# Antibody replacements against a plasmid stabilization protein

The target is a plasmid stabilization protein from Flavobacteriales.

Target sequence (residues cited without a prefix): MQIIWSDFAINNLKEIFNYYKTNVSLKIAHAIRKQILEATKQLQRFPESGSPEFYLEELQLNHRYLVINNYKIIYRISENKILINDVFDVRQSPNKMINKRTK

Starting antibody Fv (heavy chain H:, light chain L:, each numbered sequentially): VH: QVQLVQSGAEVKKPGASVKVSCKASGYPFKYYAHSWVRQAPGQGLEWMGWIYAEYDKTSYNQKLQGRVTMTTDTSTSTAYMELRSLRSDDTAVYYCARAMRLSILLAEYWGQGTLVTVSS VL: DIVMTQSPDSLAVSLGERATINCKSSQSLLRSGVNKNELTWYQQKPGQPPKLLIYWASTRASGVPDRFSGSGSGTDFTLTISSLQAEDVAVYYCQSSLRSPLTFGQGTKLEIK

A model of the two together, with the target as the first chain:
Amino acid sequence: MQIIWSDFAINNLKEIFNYYKTNVSLKIAHAIRKQILEATKQLQRFPESGSPEFYLEELQLNHRYLVINNYKIIYRISENKILINDVFDVRQSPNKMINKRTK
Amino acid sequence: QVQLVQSGAEVKKPGASVKVSCKASGYPFKYYAHSWVRQAPGQGLEWMGWIYAEYDKTSYNQKLQGRVTMTTDTSTSTAYMELRSLRSDDTAVYYCARAMRLSILLAEYWGQGTLVTVSS
Amino acid sequence: DIVMTQSPDSLAVSLGERATINCKSSQSLLRSGVNKNELTWYQQKPGQPPKLLIYWASTRASGVPDRFSGSGSGTDFTLTISSLQAEDVAVYYCQSSLRSPLTFGQGTKLEIK
């Protein structure tokens, strides 16, 4: 099953990588990105292994999520594909996570 | 900064239509739901519906009896609300709002409002 | 549709005193999958659009002063302003954010005594 990332999710992953590259080290930035990417690979075998995302229920598109360390990965299954919609740090308040500048 | 700028006030006759625009800036417009809420003079708030460009989804308040159509233009980051077959009780300030990313039912940032007056 | 009823319709409170606004829903607002009450509070100052104040019954939106607090669960909810400031003069609305159609309470007008 093919994994497809939205532009929004790609940009959020890039921001996570750049944060660690700048504030910790390149080595740690690569490790974090690898963790997130490897966590999504389980969806190819077990696409329904994530939990239902009740906050997006109104869309009726069966959004689900994975949590890996401090990161929440929001996805859905559509037309035999896995669509990655968002990636973000769960330690921040919901307002901070949503108000994070994608600027 | 997040900003929603609405089109100017309009005066319409009963039976006409109005289309209000809401131009967004400071965020990736496509990836947020936008809602419309109206307020008749001296009255409370009435939810009209939401539109979500990323998913090509809408939801409308059934009390509007199919008279409302919401659209977006992602190339201009603009949301539109069209209300048809206007009646005098459609006189209101019309607000657009951007939802929280986390929940599409929570209106976080609001436009300045557009007064639509329907009079014979 | 979920009916939202606020009380009182208006109140006057002296500066620095506590203001309390109540909101009752016709159905439980608990979203059981996440254990969150989908009750939202908006503030609308004269001539301004509404402003998001509190969501999930008790979570303050970004930039909302600590004097604003929300409480309650199920069908009964309360907005409290612990020490009223002059800038808090507004109409306050509760809203169900549980499902469409979204419904607002009738509003509570808060004035300085």
């Amino acid at each position: 099953m093919q994994i497809i990332w939205s532009d929004f999710a790609i940009n959020n992953l890039k921001e996570i990588f750049n944060y660690y590259k700048t504030n910790v080290s390149l080595k740690i930035a690569h490790a974090i990105r690898k963790q997130i990417l490897e966590a999504t690979k389980q969806l190819q075998r077990f696409p329904e292994s994530g939990s239902p995302e009740f906050y997006l229920e109104e869309l009726q598109l069966n959004h689900r999520y994975l949590v890996i360390n401090n990161y929440k990965i929001i996805y859905r299954i559509s037309e035999n594909k896995i669509l990655i919609n968002d990636v973000f740090d769960v330690r921040q308040s919901p307002n901070k996570m949503i108000n994070k500048r994608t600027k | 900064q997040v900003q929603l700028v609405q089109s100017g006030a309009e005066v319409k006759k009963p039976g006409a239509s109005v289309k209000v625009s809401c131009k967004a800036s400071g965020y990736p417009f496509k990836y947020y739901a936008h809602s419309w809420v109206r307020q008749a003079p001296g009255q409370g708030l009435e939810w009209m519906g939401w539109i979500y460009a990323e998913y090509d989804k809408t939801s409308y308040n059934q009390k509007l009896q199919g008279r409302v159509t919401m659209t977006t233009d992602t190339s201009t980051s603009t949301a539109y609300m069209e209300l048809r077959s206007l009646r005098s009780d459609d006189t209101a300030v019309y607000y657009c709002a951007r939802a929280m990313r986390l929940s599409i039912l929570l209106a976080e940032y609001w436009g300045q409002g557009t007064l639509v007056t329907v009079s014979s | 549709d979920i009916v939202m009823t606020q009380s009182p319709d208006s109140l006057a409170v002296s500066l620095g005193e506590r203001a309390t606004i109540n909101c009752k829903s016709s159905q439980s607002l608990l979203r059981s999958g996440v254990n969150k009450n989908e009750l939202t509070w908006y503030q609308q100052k004269p001539g301004q659009p509404p402003k998001l104040l509190i969501y999930w019954a008790s979570t303050r939106a970004s930039g909302v002063p600590d004097r604003f607090s929300g409480s309650g669960s199920g069908t009964d909810f309360t907005l409290t302003i612990s020490s009223l400031q002059a800038e808090d003069v507004a109409v306050y609305y509760c809203q169900s954010s549980l499902r469409s159609p979204l419904t607002f309470g009738q509003g509570t007008k808060l004035e300085i005594k």

All structures and binding effects here are computed estimates, not measurements.

## H:Arg101Phe

Problem: What would you expect from H:Arg101Phe?

Solution: Expect weaker binding, so the start remains the working design. In CDR-H3, phenylalanine keeps arginine's packing on target Phe8 and Ile98 but cannot form its salt bridge to Asp86, which probably explains the loss.

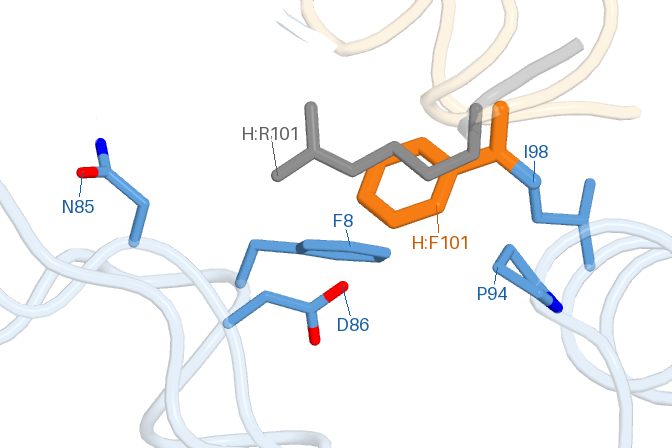
H:Arg101Phe near Phe8, Asp86 and Ile98, with the old side chain gray, the new orange and the target blue. These views use one predicted model apiece and draw its polar contacts as dashes; only those that persist from model to model count as bonds in the text.

## L:Gly33Glu

Problem: Does L:Gly33Glu weaken predicted binding?

Solution: No, it strengthens it, and this candidate becomes the working design. The CDR-L1 glutamate rests against Phe54, which glycine only grazed. However, L:Val34 loses that same contact, so the gain has no clear explanation.

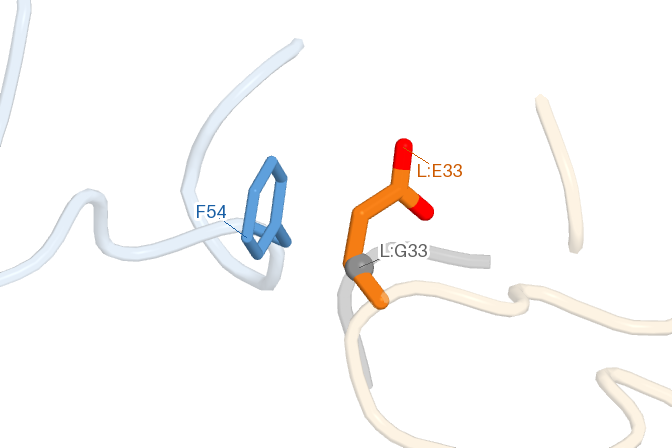
L:Gly33Glu beside Phe54.

## H:Met100Asn+H:Leu102Tyr+H:Ser103Met

Problem: Is this candidate predicted to bind better or worse than the working design?

Solution: Better, and all three CDR-H3 replacements carry forward. H:Leu102 touched Phe88 and Pro94; tyrosine lies against Tyr55, Ile74, Phe88 and Asn95 and hydrogen-bonds to Glu53 and Lys72. H:Met103 retains serine's Tyr55 contact, while H:Asn100 brushes Pro94. A large ring with a polar tip plausibly suits this mixed surface, though no replacement is isolated.

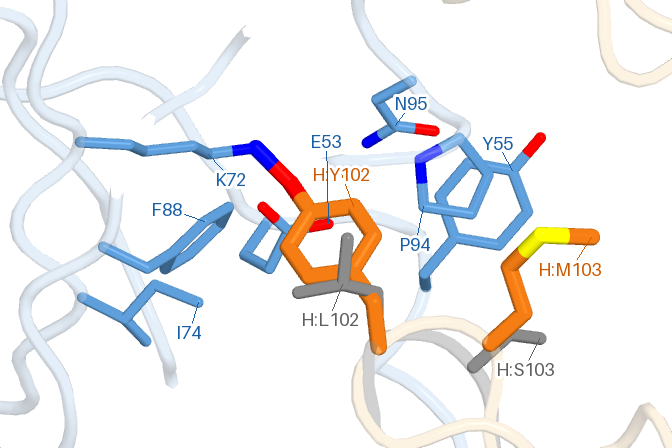
H:Leu102Tyr+H:Ser103Met near Glu53, Tyr55, Lys72 and Phe88.

## L:Arg99Lys

Problem: Up, down or flat: predicted binding after L:Arg99Lys?

Solution: Flat, so arginine stays. Both residues are positive and only skim Glu58 from CDR-L3, so little changes locally.

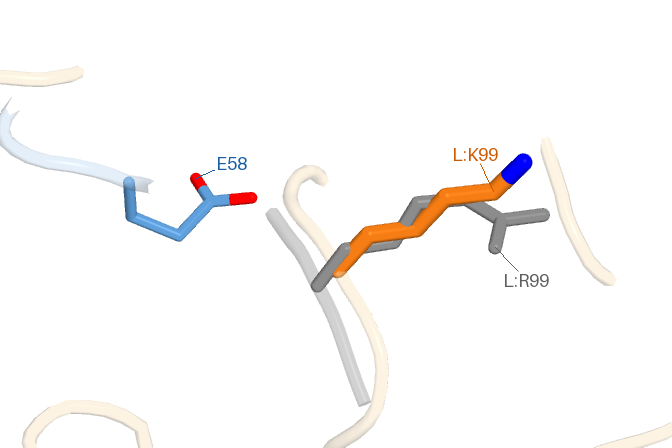
L:Arg99Lys beside Glu58.

## H:Tyr52Trp

Problem: What would you expect from H:Tyr52Trp?

Solution: Expect roughly unchanged binding; tyrosine stays. The larger CDR-H2 ring reaches Leu56 as well as Leu59, but H:Ile104 trades Leu59 for Glu58. Packing seems to be redistributed without a net gain.

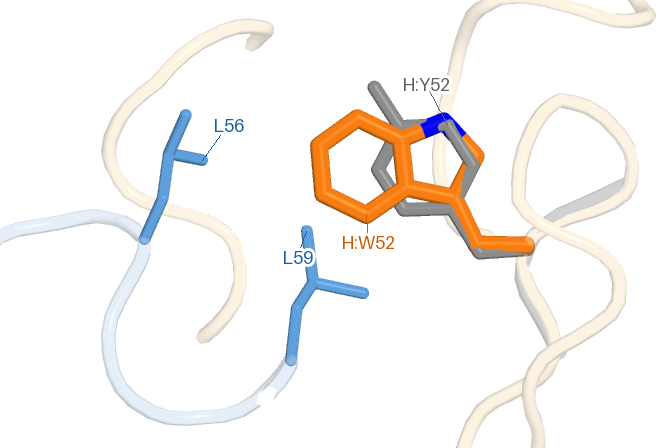
H:Tyr52Trp beside Leu56 and Leu59.

## H:Tyr55Val+H:Lys57Glu+H:Leu105Pro+L:Lys36Leu

Problem: Do these replacements weaken predicted binding?

Solution: Yes, greatly; the candidate is dropped. It has no reliable pose, so only the old contacts offer clues. In CDR-H2, H:Tyr55 and H:Lys57 covered Leu59 and Leu61, and the tyrosine hydrogen-bonded to His63 and Asn85, which valine's side chain cannot do. H:Leu105 lay against Glu58, while L:Lys36 was peripheral.

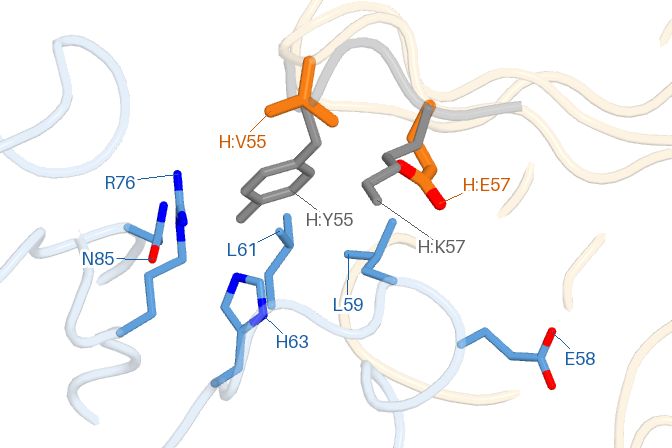
H:Tyr55Val+H:Lys57Glu laid onto the earlier pose, near Leu59, Leu61 and His63.

## H:Tyr52Phe+H:Tyr55Lys+H:Ile104Phe+L:Arg31Glu

Problem: Should this candidate bind better or worse than the working design?

Solution: Far worse, by prediction, and it is discarded with its placement uncertain. All three heavy-chain positions contacted Leu59, and L:Arg31 touched target Tyr55. Losing the H:Tyr55 ring may hurt, as may placing glutamate near the acidic Glu57.

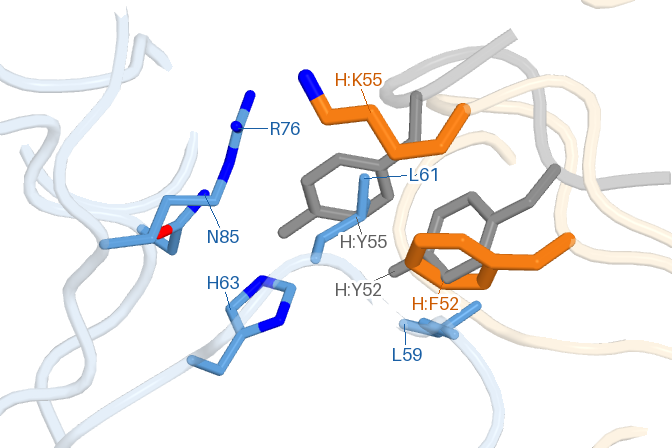
H:Tyr55Lys+H:Tyr52Phe near Leu59, His63 and Arg76.

## H:Tyr31Thr+H:Asn100Asp+H:Tyr102Gln+H:Leu105Phe

Problem: Up, down or flat: predicted binding after these replacements?

Solution: Down, so none is kept. H:Gln102 preserves the Lys72 hydrogen bond but loses the Glu53 bond and the ring's broad packing. H:Thr31 and H:Phe105 still meet Phe8 and Glu58, and H:Asp100 moves against Pro94. The missing H:Tyr102 ring is the likeliest cause.

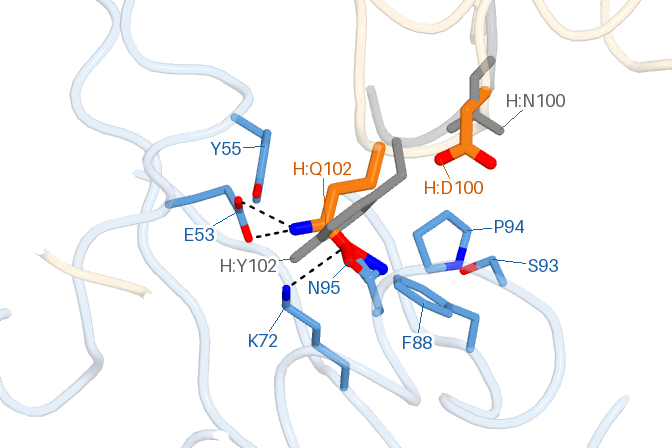
H:Tyr102Gln+H:Asn100Asp near Lys72, Phe88 and Pro94.

## H:Pro28Ser+H:Tyr31Phe+H:Tyr55Lys+L:Glu38Gly

Problem: What would you expect from this combination?

Solution: Expect much weaker binding; the working design stands. Both CDR-H1 replacements keep contact with Phe8. H:Lys55 retains only Leu61, loses both hydrogen bonds and brings positive charge near Arg76. Target Tyr55 also loses its hydrogen bonds to L:Glu38 and L:Trp56. Either site could contribute.

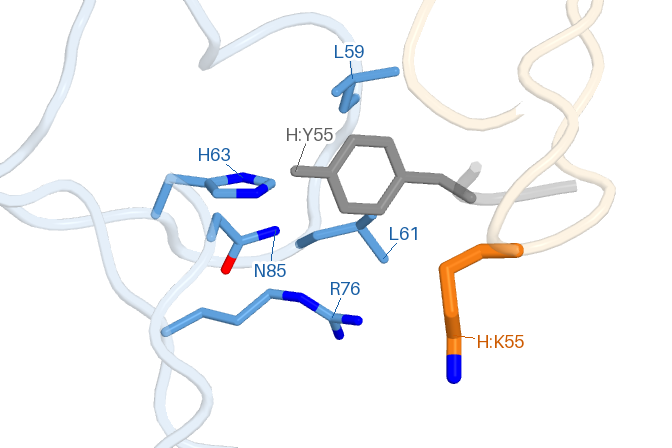
H:Tyr55Lys near Leu61, His63 and Arg76.

## H:Glu54Gln+H:Tyr55Asn+H:Tyr102Arg

Problem: Does this combination weaken predicted binding?

Solution: Yes, and it is set aside. The pose shifts: H:Gln54 loses glutamate's faint contacts, and H:Asn55 merely grazes Leu61. H:Arg102 forms a salt bridge to Asp86 and still touches Phe88, but that apparently cannot compensate for two lost tyrosines.

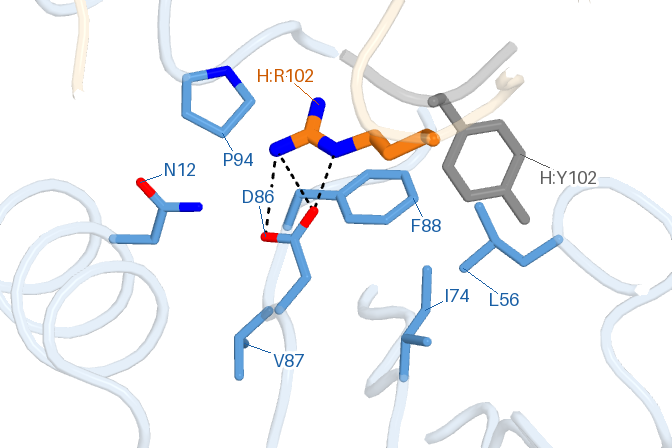
H:Tyr102Arg near Asp86 and Phe88.

## H:Tyr55Lys+H:Ile104Pro+L:Glu33Asp

Problem: Is this candidate predicted to bind better or worse than the working design?

Solution: Far worse, with no dependable pose, so it is rejected. H:Ile104 had contacted Leu59, and L:Glu33 had contacted Phe54. H:Tyr55Lys, shared with two earlier declines, is the main suspect, though it never appears alone.

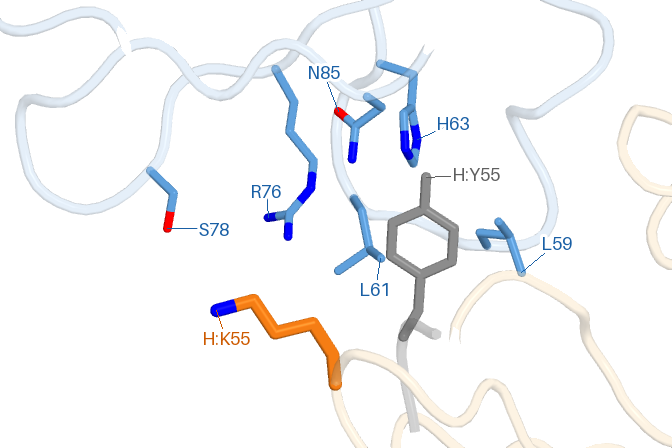
H:Tyr55Lys near Leu59, Leu61 and Arg76.

## H:Tyr52Gly+H:Tyr55Arg+L:Val34Thr+L:Arg99Gln

Problem: Up, down or flat: predicted binding after these replacements?

Solution: Sharply down; nothing carries forward, and the pose is unresolved. Two rings that covered Leu59 disappear, probably stripping that hydrophobic patch. Threonine also adds polarity where L:Val34 met target Tyr55, while L:Arg99 had little contact to lose.

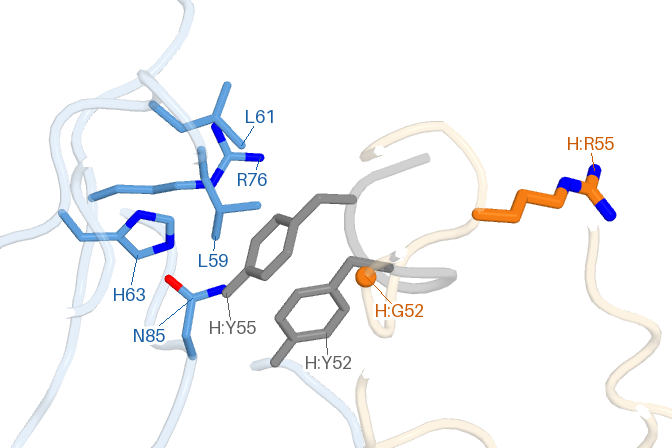
H:Tyr55Arg+H:Tyr52Gly laid onto the earlier pose, near Leu59, Leu61 and Arg76.

## H:Tyr31Met+H:Tyr102Ser+H:Leu105Ala+L:Arg31Lys

Problem: What would you expect from this combination?

Solution: Expect much weaker binding, so it is dropped. H:Ser102 only brushes the surface tyrosine covered, and H:Ala105 loses Glu58. H:Met31 keeps Phe8, and L:Lys31 forms a salt bridge to Glu57, but these seem unable to offset the lost CDR-H3 bulk.

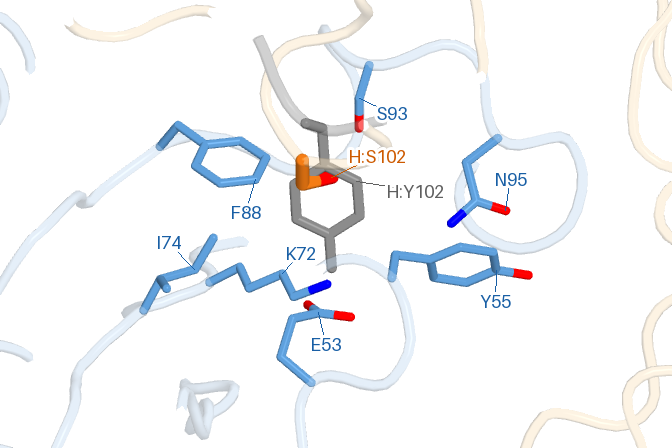
H:Tyr102Ser near Tyr55, Ile74 and Phe88.

## H:Arg101Leu+L:Trp56Tyr+L:Ser100Tyr

Problem: Do these replacements weaken predicted binding?

Solution: Yes, severely; the candidate has no trustworthy pose and is discarded. Leucine cannot keep the Asp86 salt bridge. L:Trp56, in CDR-L2, hydrogen-bonded to target Tyr55, and L:Ser100, in CDR-L3, to Glu58. Three polar anchors change together, so blame cannot be divided.

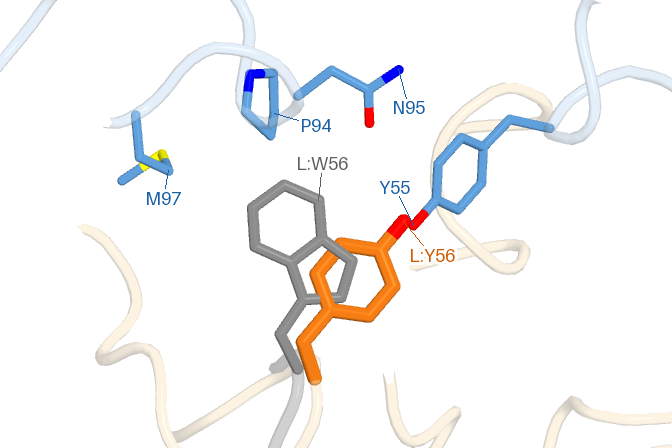
L:Trp56Tyr laid onto the earlier pose, near Tyr55 and Pro94.

## L:Glu33Gly

Problem: Is L:Glu33Gly predicted to bind better or worse than the working design?

Solution: Neither; it is about the same, and glutamate stays. Contact with Phe54 fades, yet undoing the earlier replacement has no clear cost. Its benefit may be marginal or depend on the surrounding sequence.

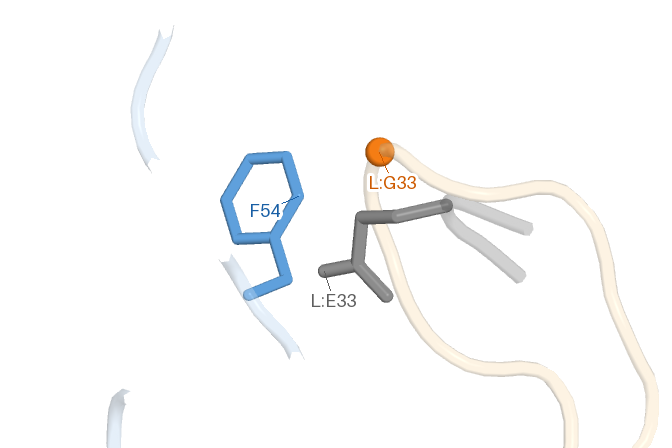
L:Glu33Gly beside Phe54.

## H:Trp50Glu+H:Tyr52Phe+H:Asn100Tyr+L:Arg31Trp

Problem: Up, down or flat: predicted binding after these replacements?

Solution: Far down, and none is retained. With the pose uncertain, one plausible cause is that a charge replaces the H:Trp50 ring beside hydrophobic Leu59, which H:Tyr52 also touched. Bulky rings might additionally crowd Pro94 and target Tyr55, the neighbors of H:Asn100 and L:Arg31.

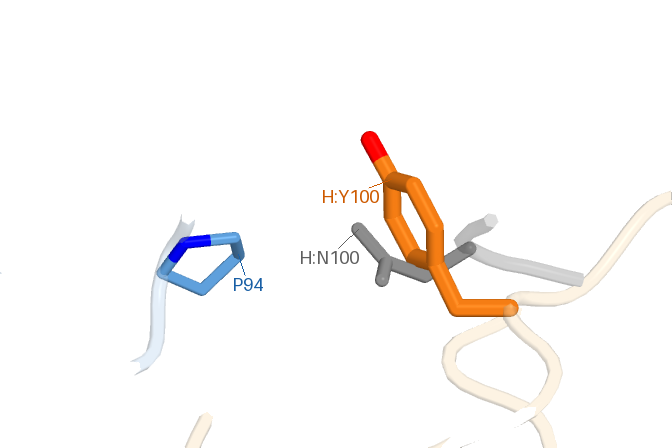
H:Asn100Tyr laid onto the earlier pose, beside Pro94.

## H:Tyr32Leu+H:Tyr52Trp+H:Met103Tyr+H:Ile104Pro

Problem: What would you expect from this combination?

Solution: Expect stronger binding; this becomes the working design. H:Trp52 adds Leu56, H:Tyr103 keeps target Tyr55, and H:Pro104 exchanges Leu59 for Tyr55 and Leu56. H:Leu32 newly grazes Ile98. The pose shifts, bringing H:Val2 against Asn99 and joining the backbones of H:Tyr27 and target Arg101 by a hydrogen bond, though H:Tyr55 loses its bond to Asn85.

The wider footprint may explain the gain. H:Tyr52Trp alone was neutral, and H:Ile104Pro appeared in a much poorer candidate, so context seems to matter.

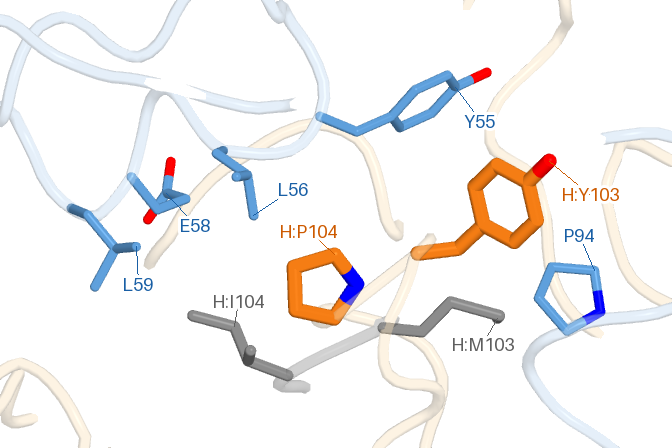
H:Ile104Pro+H:Met103Tyr near Tyr55, Leu56 and Leu59.

## H:Tyr31Leu+H:Tyr102Asp+H:Tyr103Ser+L:Ser100Asp

Problem: Do these replacements weaken predicted binding?

Solution: Yes, greatly; the candidate is rejected, with no credible pose. The three tyrosines covered Phe8, the Ile74/Phe88 surface and target Tyr55. Aspartates also replace the residues hydrogen-bonded to Asp86 and Glu58, so charge repulsion probably compounds the lost packing.

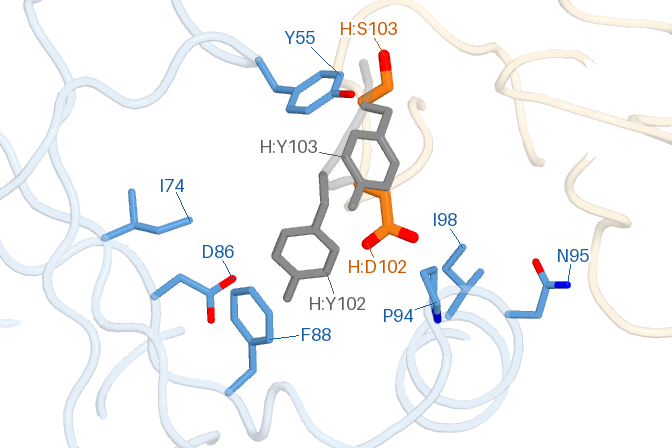
H:Tyr102Asp+H:Tyr103Ser near Tyr55, Asp86 and Phe88.

## What the predictions favor

The best design is predicted to bind far better than the start, with a confidently modelled interface. It combines L:Gly33Glu with H:Tyr32Leu+H:Tyr52Trp+H:Met100Asn+H:Leu102Tyr+H:Ser103Tyr+H:Ile104Pro.

Final sequences: VH: QVQLVQSGAEVKKPGASVKVSCKASGYPFKYLAHSWVRQAPGQGLEWMGWIWAEYDKTSYNQKLQGRVTMTTDTSTSTAYMELRSLRSDDTAVYYCARANRYYPLLAEYWGQGTLVTVSS VL: DIVMTQSPDSLAVSLGERATINCKSSQSLLRSEVNKNELTWYQQKPGQPPKLLIYWASTRASGVPDRFSGSGSGTDFTLTISSLQAEDVAVYYCQSSLRSPLTFGQGTKLEIK

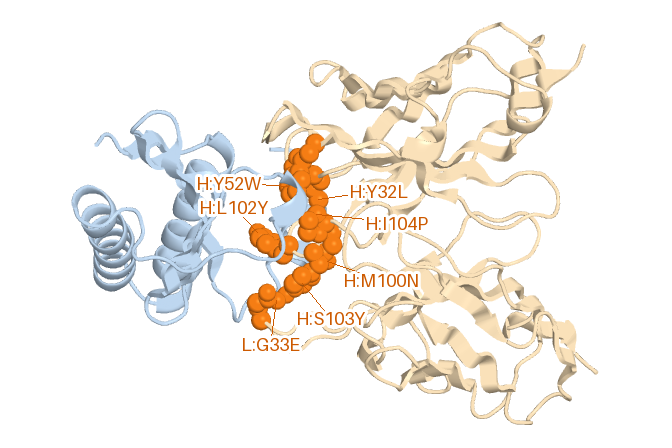
The final complex, with the target pale blue, the binder pale orange and changed side chains as orange spheres.

The predictions favor aromatic cover with well-placed polar groups. H:Tyr102 spans Ile74, Phe88 and Pro94 while hydrogen-bonding to Asp86. H:Tyr55 covers Leu59 and Leu61 and bonds to His63. Every candidate replacing either tyrosine fares worse, although always with other replacements present. The clearest single-position evidence favors positive H:Arg101, paired with Asp86.

Around these, the modelled interface uses rings at H:50 and H:52 for Leu59, and H:Tyr103 with H:Pro104 for target Tyr55. L:Glu38 hydrogen-bonds to that tyrosine, L:Ser100 bonds to Glu58, and L:Arg31 pairs with Glu57. L:33 and L:99 appear more tolerant.

The predictions argue against shrinking the central rings, putting charge in place of the rings over Leu59, placing positive residues at H:55 near Arg76, and bringing acidic residues up to Glu57, Glu58 or Asp86.